Q: The target is a DNA alkylation repair enzyme, possibly just one domain of it: MVSTITLIKNNDFIDIIRLSEMLLNHKHDLMHKAVGWMLREMGKKDNELLVQFLEKHAAVMPRTMLRYAIEKFEEEKRRYYMGLKKK

The starting binder is a nanobody of 126 residues: QVQLQESGGGLVQAGGSLRLSCAASGNSFKDYRMGWYRQAPGKERELVASINRAGFARYADSVKGRFTISRDNAKNTVYLQMNSLKPEDTAVYYCAAEDIYRSTSYRMEAKDVDYWGQGTQVTVSS

Computed backbone of the complex, before any changes:
Amino acid sequence: MVSTITLIKNNDFIDIIRLSEMLLNHKHDLMHKAVGWMLREMGKKDNELLVQFLEKHAAVMPRTMLRYAIEKFEEEKRRYYMGLKKK
Amino acid sequence: QVQLQESGGGLVQAGGSLRLSCAASGNSFKDYRMGWYRQAPGKERELVASINRAGFARYADSVKGRFTISRDNAKNTVYLQMNSLKPEDTAVYYCAAEDIYRSTSYRMEAKDVDYWGQGTQVTVSS
Repeated sequence: MVSTITLIKNNDFIDIIRLSEMLLNHKHDLMHKAVGWMLREMGKKDNELLVQFLEKHAAVMPRTMLRYAIEKFEEEKRRYYMGLKKK
Repeated sequence: QVQLQESGGGLVQAGGSLRLSCAASGNSFKDYRMGWYRQAPGKERELVASINRAGFARYADSVKGRFTISRDNAKNTVYLQMNSLKPEDTAVYYCAAEDIYRSTSYRMEAKDVDYWGQGTQVTVSS
């Protein structure tokens, strides 16, 4: 697996997405914030990649991770993704 | 299964405007990412604009600032408002729908489109 520093440095959004998927089930809130922030920064450079990630995963993302990832969205869109939560 | 029908194409002078509509049959329209593609004679079909379920839009660089994609989930319709049209916008325009859960890619790509419309001709005269 390519290191996180290499992924960020190379702007390899595919590997950022794969790493974020692996960390969805991580238990620690600090990791949720870090992954959420990383997703938000990816979305600043390529919004379509972020929104597709959210379409696939928002329902099961830790709420803190999701909230950080969508911080820059308009309120209506933030409400949409927060509302995709399952059971 | 979804059927897509485009309308609103035609002949217009450069600088003019057209609004394309794409009506979708089926009660799962709200679950698809929608897009407009175009194909000019002798050219490959290219993505013009896409819009996801939440209303996020993406545009080809050649149309940014001139074209606006929108969707109305209550009417099962996607629109392409085309302003400041140029002769190079002349093409057949296709409506496209993609089921995001069946796609292997995070960006809308022609190979992942599940349903295509039949196309509507847009001709921009100089």

How does it sit?

A: It meets a mostly helical surface. In the binder's CDR2, Phe56 lies against target Val51, Phe73, Lys77 and Tyr81, with Ala54 against Tyr80 and Tyr81. In CDR3, Tyr106 rests on target Ile17, Leu49, Gln52, Phe53 and Lys56. Binder Arg53, Arg58 and Arg107 form salt bridges to target Glu55, Glu48 and Asp46, respectively. Numbering runs sequentially along each chain, without an antibody scheme.

All structures and outcomes here come from computation, with no laboratory measurement behind them. Each mutant is compared with the incumbent, the best design so far.

Q: What does changing binder Tyr101 to Ile in CDR3 do?

A: The mutant scores level with the starting design, which stays. Tyr101 only grazes target Glu55 and Lys56, and Ile grazes Glu55 alone, so there is probably little to lose. Elsewhere, new contacts from binder Asn52 to target Val51 and from the Ile100 backbone to target Gln52 bring no net gain.

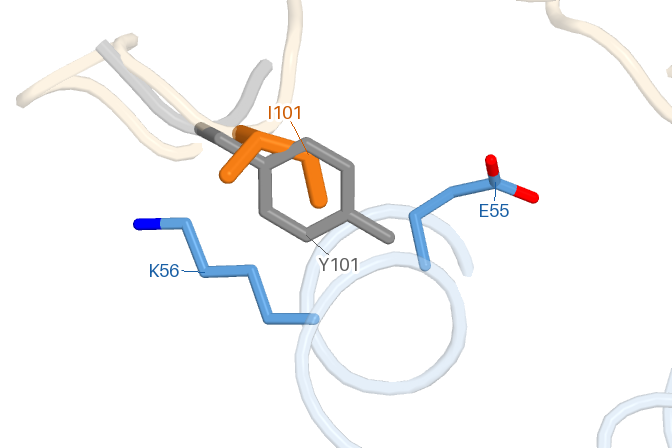
Tyr101 to Ile near target Glu55 and Lys56, with the old side chain gray, the new one orange and target residues blue. These views use one predicted model apiece and draw its polar contacts as dashes; only those that persist from model to model count as bonds in the text.

Q: And binder Phe56 to Tyr, in CDR2?

A: That is expected to hurt. Phe56 nestles among target Val51, Phe73, Lys77 and Tyr81, whereas the mutant cannot be placed reliably. The added hydroxyl may be poorly accommodated in these largely nonpolar surroundings.

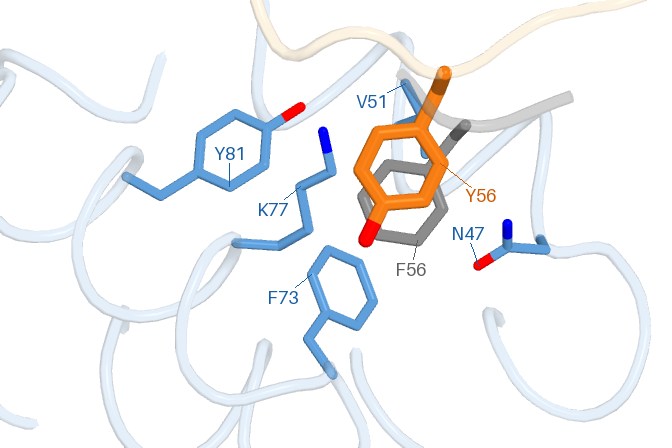
Phe56 to Tyr, with target Val51, Phe73, Lys77 and Tyr81.

Q: What about binder Phe56 to His?

A: It also scores below the incumbent. No dependable arrangement emerges, so what replaces the phenyl ring's contacts is unknown. His and Tyr both introduce polar atoms, which suggests that this site prefers a purely hydrocarbon ring.

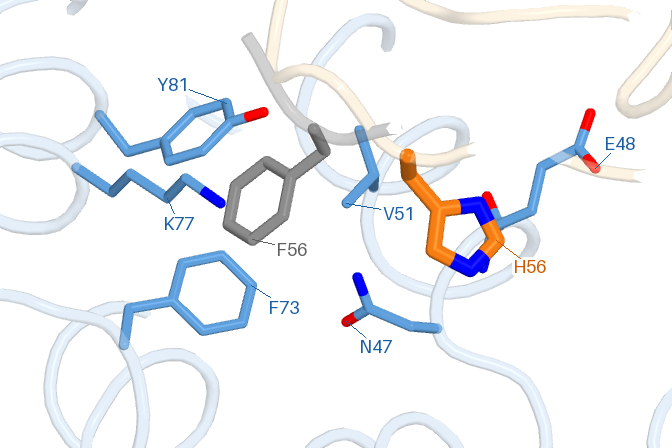
Phe56 to His, with target Val51, Phe73, Lys77 and Tyr81.

Q: How does binder Asn52 to Val, also in CDR2, fare?

A: It is expected to enhance affinity, and this mutant becomes the incumbent. Asn52 hydrogen-bonds to target Tyr81, while Val instead packs against target Val51 and Glu55. Binder Arg53 gains a backbone hydrogen bond to Glu55, and binder Tyr101 settles against target Lys56. A small nonpolar contact apparently suits this spot better than the amide's hydrogen bond.

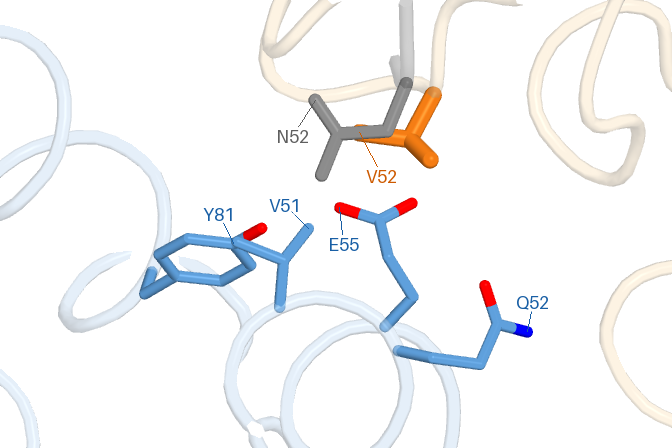
Asn52 to Val, with target Val51, Gln52, Glu55 and Tyr81.

Q: With Val52 in place, what comes of binder Ser103 to Ala in CDR3?

A: The computed effect is neutral, and Ser stays. Both residues hydrogen-bond to target Lys56 through the backbone, which presumably makes the serine hydroxyl dispensable.

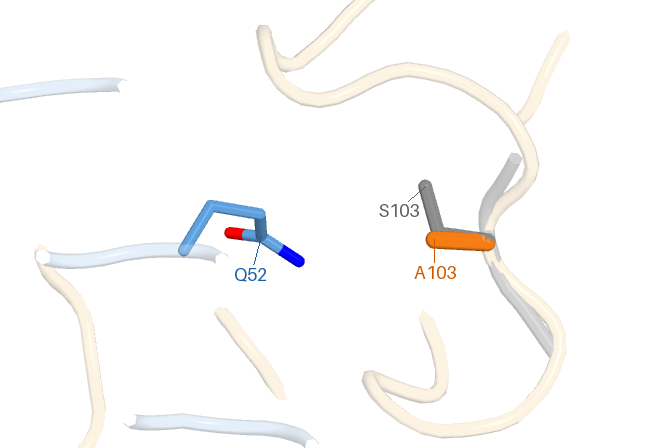
Ser103 to Ala, beside target Gln52.

Q: Suppose binder Tyr106 goes to Phe.

A: The mutant scores about the same, so Tyr is retained. In this incumbent, Tyr106 lies against target Ile17, Leu49 and Gln52, while Phe only brushes Gln52. The contacts do not explain why that loss costs so little.

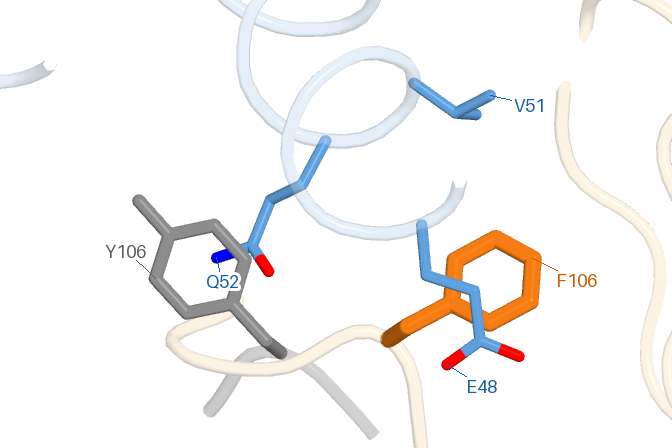
Tyr106 to Phe, with the old binder laid onto the new pose, near target Glu48, Val51 and Gln52.

Q: What happens with binder Tyr101 to Phe?

A: No real change is predicted, and the incumbent stands. Either ring leans on target Lys56, so the hydroxyl seems to add little. Binder Arg53 loses its packing against target Glu55 without evident cost.

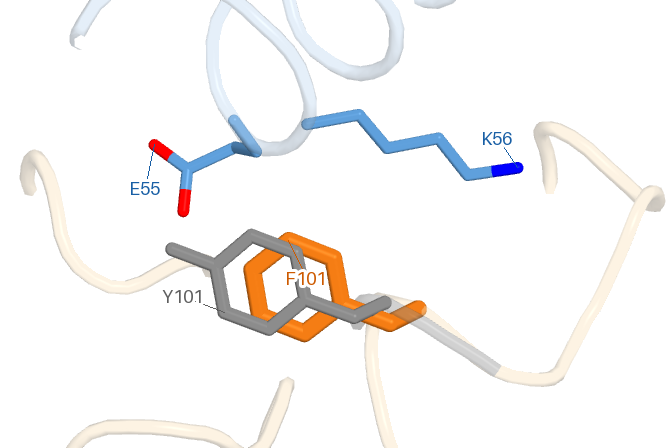
Tyr101 to Phe, with target Glu55 and Lys56.

Q: Back in CDR2, what about binder Ala54 to Lys?

A: This is computed to be strongly unfavorable. Ala54 tucks against target Tyr80 and Tyr81, and its backbone hydrogen-bonds to target Glu55. With Lys, the complex has no trustworthy model. A long, charged side chain may not fit where a methyl group sits so close to aromatic rings.

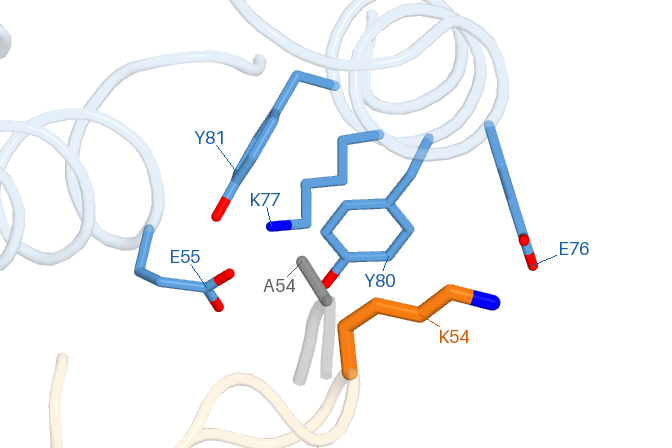
Ala54 to Lys, with target Glu55, Lys77, Tyr80 and Tyr81.

Q: And the opposite charge, binder Ala54 to Asp?

A: It scores far below the incumbent too. Alanine's snug fit against the two target tyrosines again gives way to an uncertain placement. Since both charges fare badly, the likely trouble is extra bulk, the cost of burying a charge, or both.

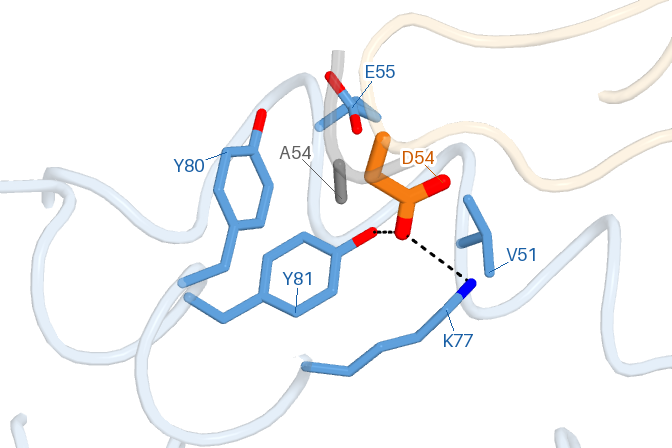
Ala54 to Asp, with target Glu55, Lys77, Tyr80 and Tyr81.

Q: What is the effect of binder Arg107 to Thr in CDR3?

A: It is expected to reduce affinity sharply. Arg107 forms a salt bridge with target Glu48 in the incumbent, and the mutant's position on the target is unresolved. Thr is short and uncharged, so losing that pairing is a plausible cause.

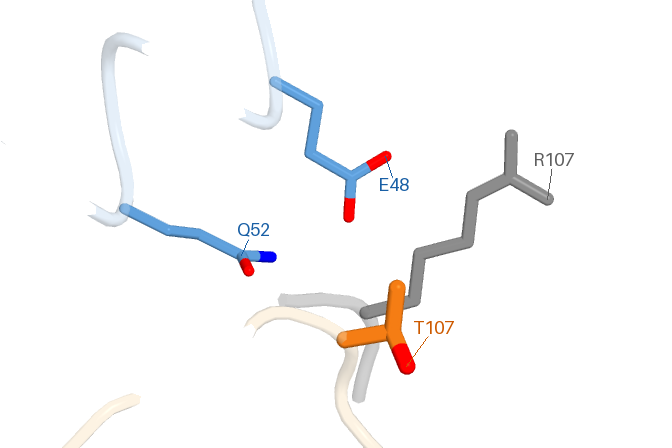
Arg107 to Thr, with target Glu48 and Gln52.

Q: How about binder Arg58 to Lys, in CDR2?

A: The substitution is computed to be favorable and joins Val52 in the incumbent. Lys keeps both the packing and the salt bridge that Arg makes with target Glu48. The gains appear in CDR3: binder Ile100 meets target Lys56, Tyr106 hydrogen-bonds to target His57, and Arg107 reaches target Leu49. Perhaps the slimmer cation lets the binder seat better, though its own contacts do not show why.

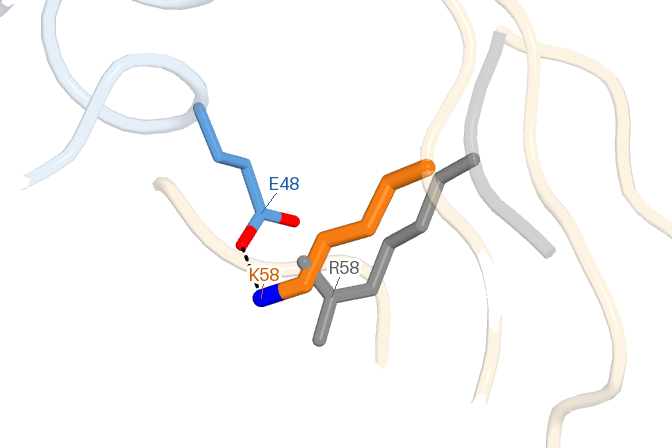
Arg58 to Lys, beside target Glu48.

Q: On that design, what does binder Tyr106 to Val do?

A: The mutant scores below the incumbent. Tyr106 now spans target Ile17, Leu49, Gln52, Phe53 and Lys56 and hydrogen-bonds to Glu21 and His57, while Val reaches just Glu48 and Leu49. Binder Ser103 gains a hydrogen bond to target Gln52, but binder Arg33 loses one, and binder Arg53 and Ile100 lose packing. Since Phe was tolerated earlier, ring size may matter more than the hydroxyl.

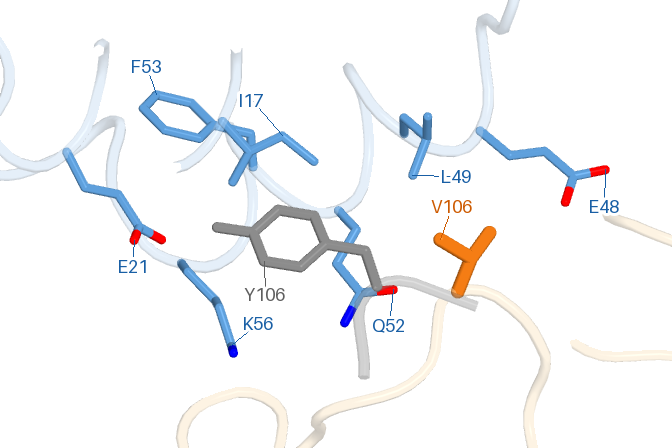
Tyr106 to Val, with target Ile17, Glu21, Leu49, Gln52, Phe53 and Lys56.

Q: What about binder Lys30 to Asp, in CDR1?

A: It makes no appreciable computed difference, and Lys stays. Neither residue has lasting contact with the target, which probably explains why reversing the charge is tolerated. A new hydrogen bond from binder Arg53 to target Tyr80 leaves the outcome unchanged.

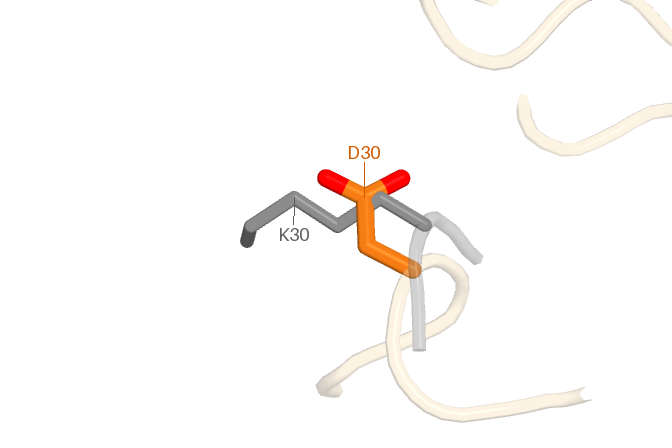
Lys30 to Asp, with no target residue close enough to be drawn.

Q: And binder Arg107 to Phe?

A: That is expected to hurt badly. In this incumbent, Arg107 pairs with target Asp46 and Glu48 and packs along Glu48 and Leu49. Phe touches Glu48 and Gln52 but cannot form salt bridges. Binder Tyr101 also loses contact with target Lys56, while Ala54 gains a backbone hydrogen bond to target Lys77. With both Thr and Phe faring poorly, this acidic patch seems to call for a positive charge.

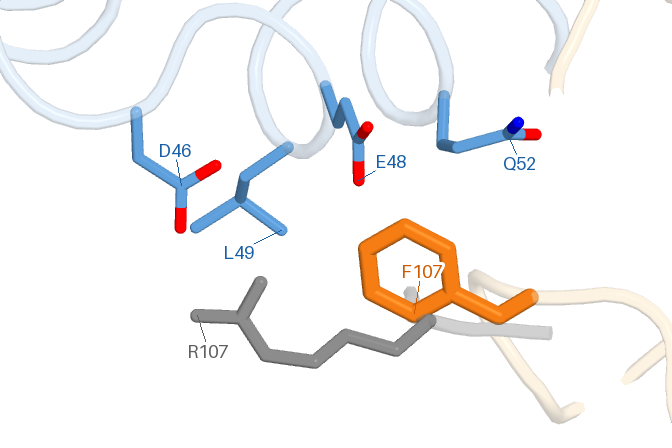
Arg107 to Phe, with target Asp46, Glu48, Leu49 and Gln52.

Q: How does binder Phe56 to Tyr behave alongside Val52 and Lys58?

A: It is again computed to be unfavorable. This time the ring can be placed: it keeps target Val51, Phe73 and Lys77 but loses Tyr81. Binder Tyr106 also comes away from target Leu49. New hydrogen bonds from binder Arg53 to target Tyr80 and from the Ala54 backbone to Lys77 do not compensate. This fits the idea that polar atoms disturb the ring's seating.

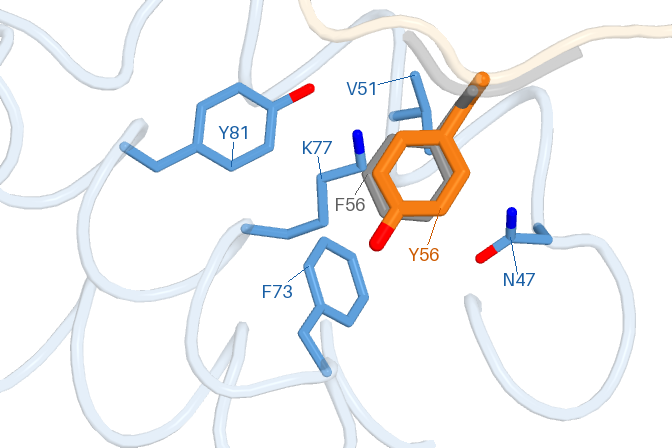
Phe56 to Tyr alongside Val52 and Lys58, with target Val51, Phe73, Lys77 and Tyr81.

Q: What follows from binder Ile100 to Thr in CDR3?

A: It is expected to help, and the mutant takes over as incumbent. Thr keeps isoleucine's packing against target Glu55 and Lys56 and adds a backbone hydrogen bond to Lys56. Binder Arg53 also packs against and hydrogen-bonds to target Tyr80. A smaller, more polar side chain may suit these charged neighbors and let the backbone approach.

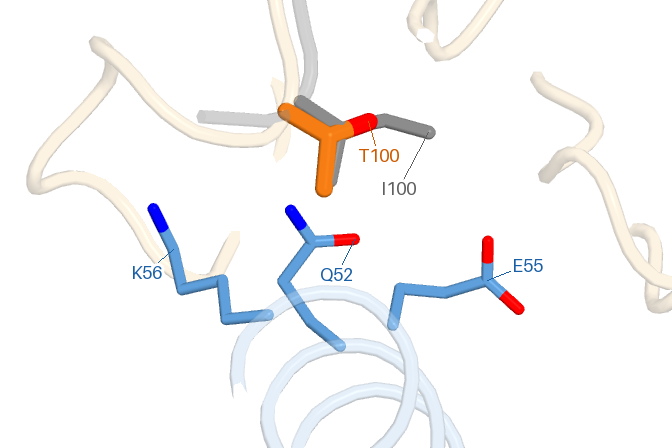
Ile100 to Thr, with target Gln52, Glu55 and Lys56.

Q: Which design is best overall?

A: The one carrying Asn52 to Val, Arg58 to Lys and Ile100 to Thr. It scores far above the start, although its modelled interface is only moderately certain.

Its sequence is: QVQLQESGGGLVQAGGSLRLSCAASGNSFKDYRMGWYRQAPGKERELVASIVRAGFAKYADSVKGRFTISRDNAKNTVYLQMNSLKPEDTAVYYCAAEDTYRSTSYRMEAKDVDYWGQGTQVTVSS

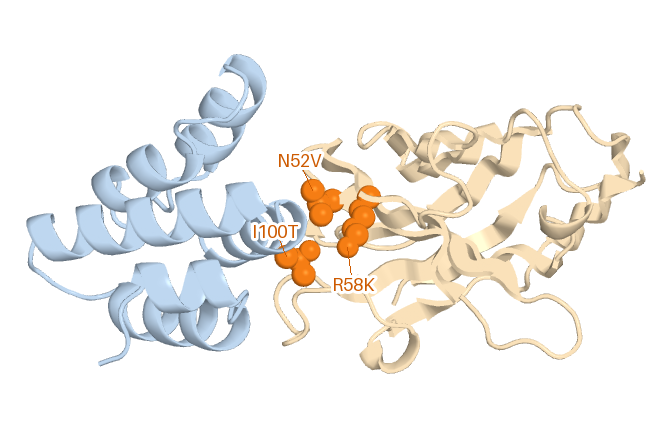
The whole final complex, with the target pale blue, the binder pale orange and the side chains that differ from the start as orange spheres.

Q: What does this target want from a binder?

A: The predictions favor close nonpolar packing around target Val51, Phe73, Tyr80 and Tyr81, supplied by binder Val52, a small Ala54 and an unadorned Phe56 ring. They favor positive charges facing target Asp46 and Glu48, with Arg at binder position 107 and Lys at 58. Binder Arg53 also pairs with target Glu55, though it was never varied.

In CDR3, they favor Thr100 beside target Glu55 and Lys56, and an aromatic ring at 106 by target Leu49 and Gln52. Binder positions 30, 101 and 103 tolerate the substitutions tried. They argue against a larger, charged residue at 54, a polar ring at 56, a small side chain at 106 and removal of the charge at 107.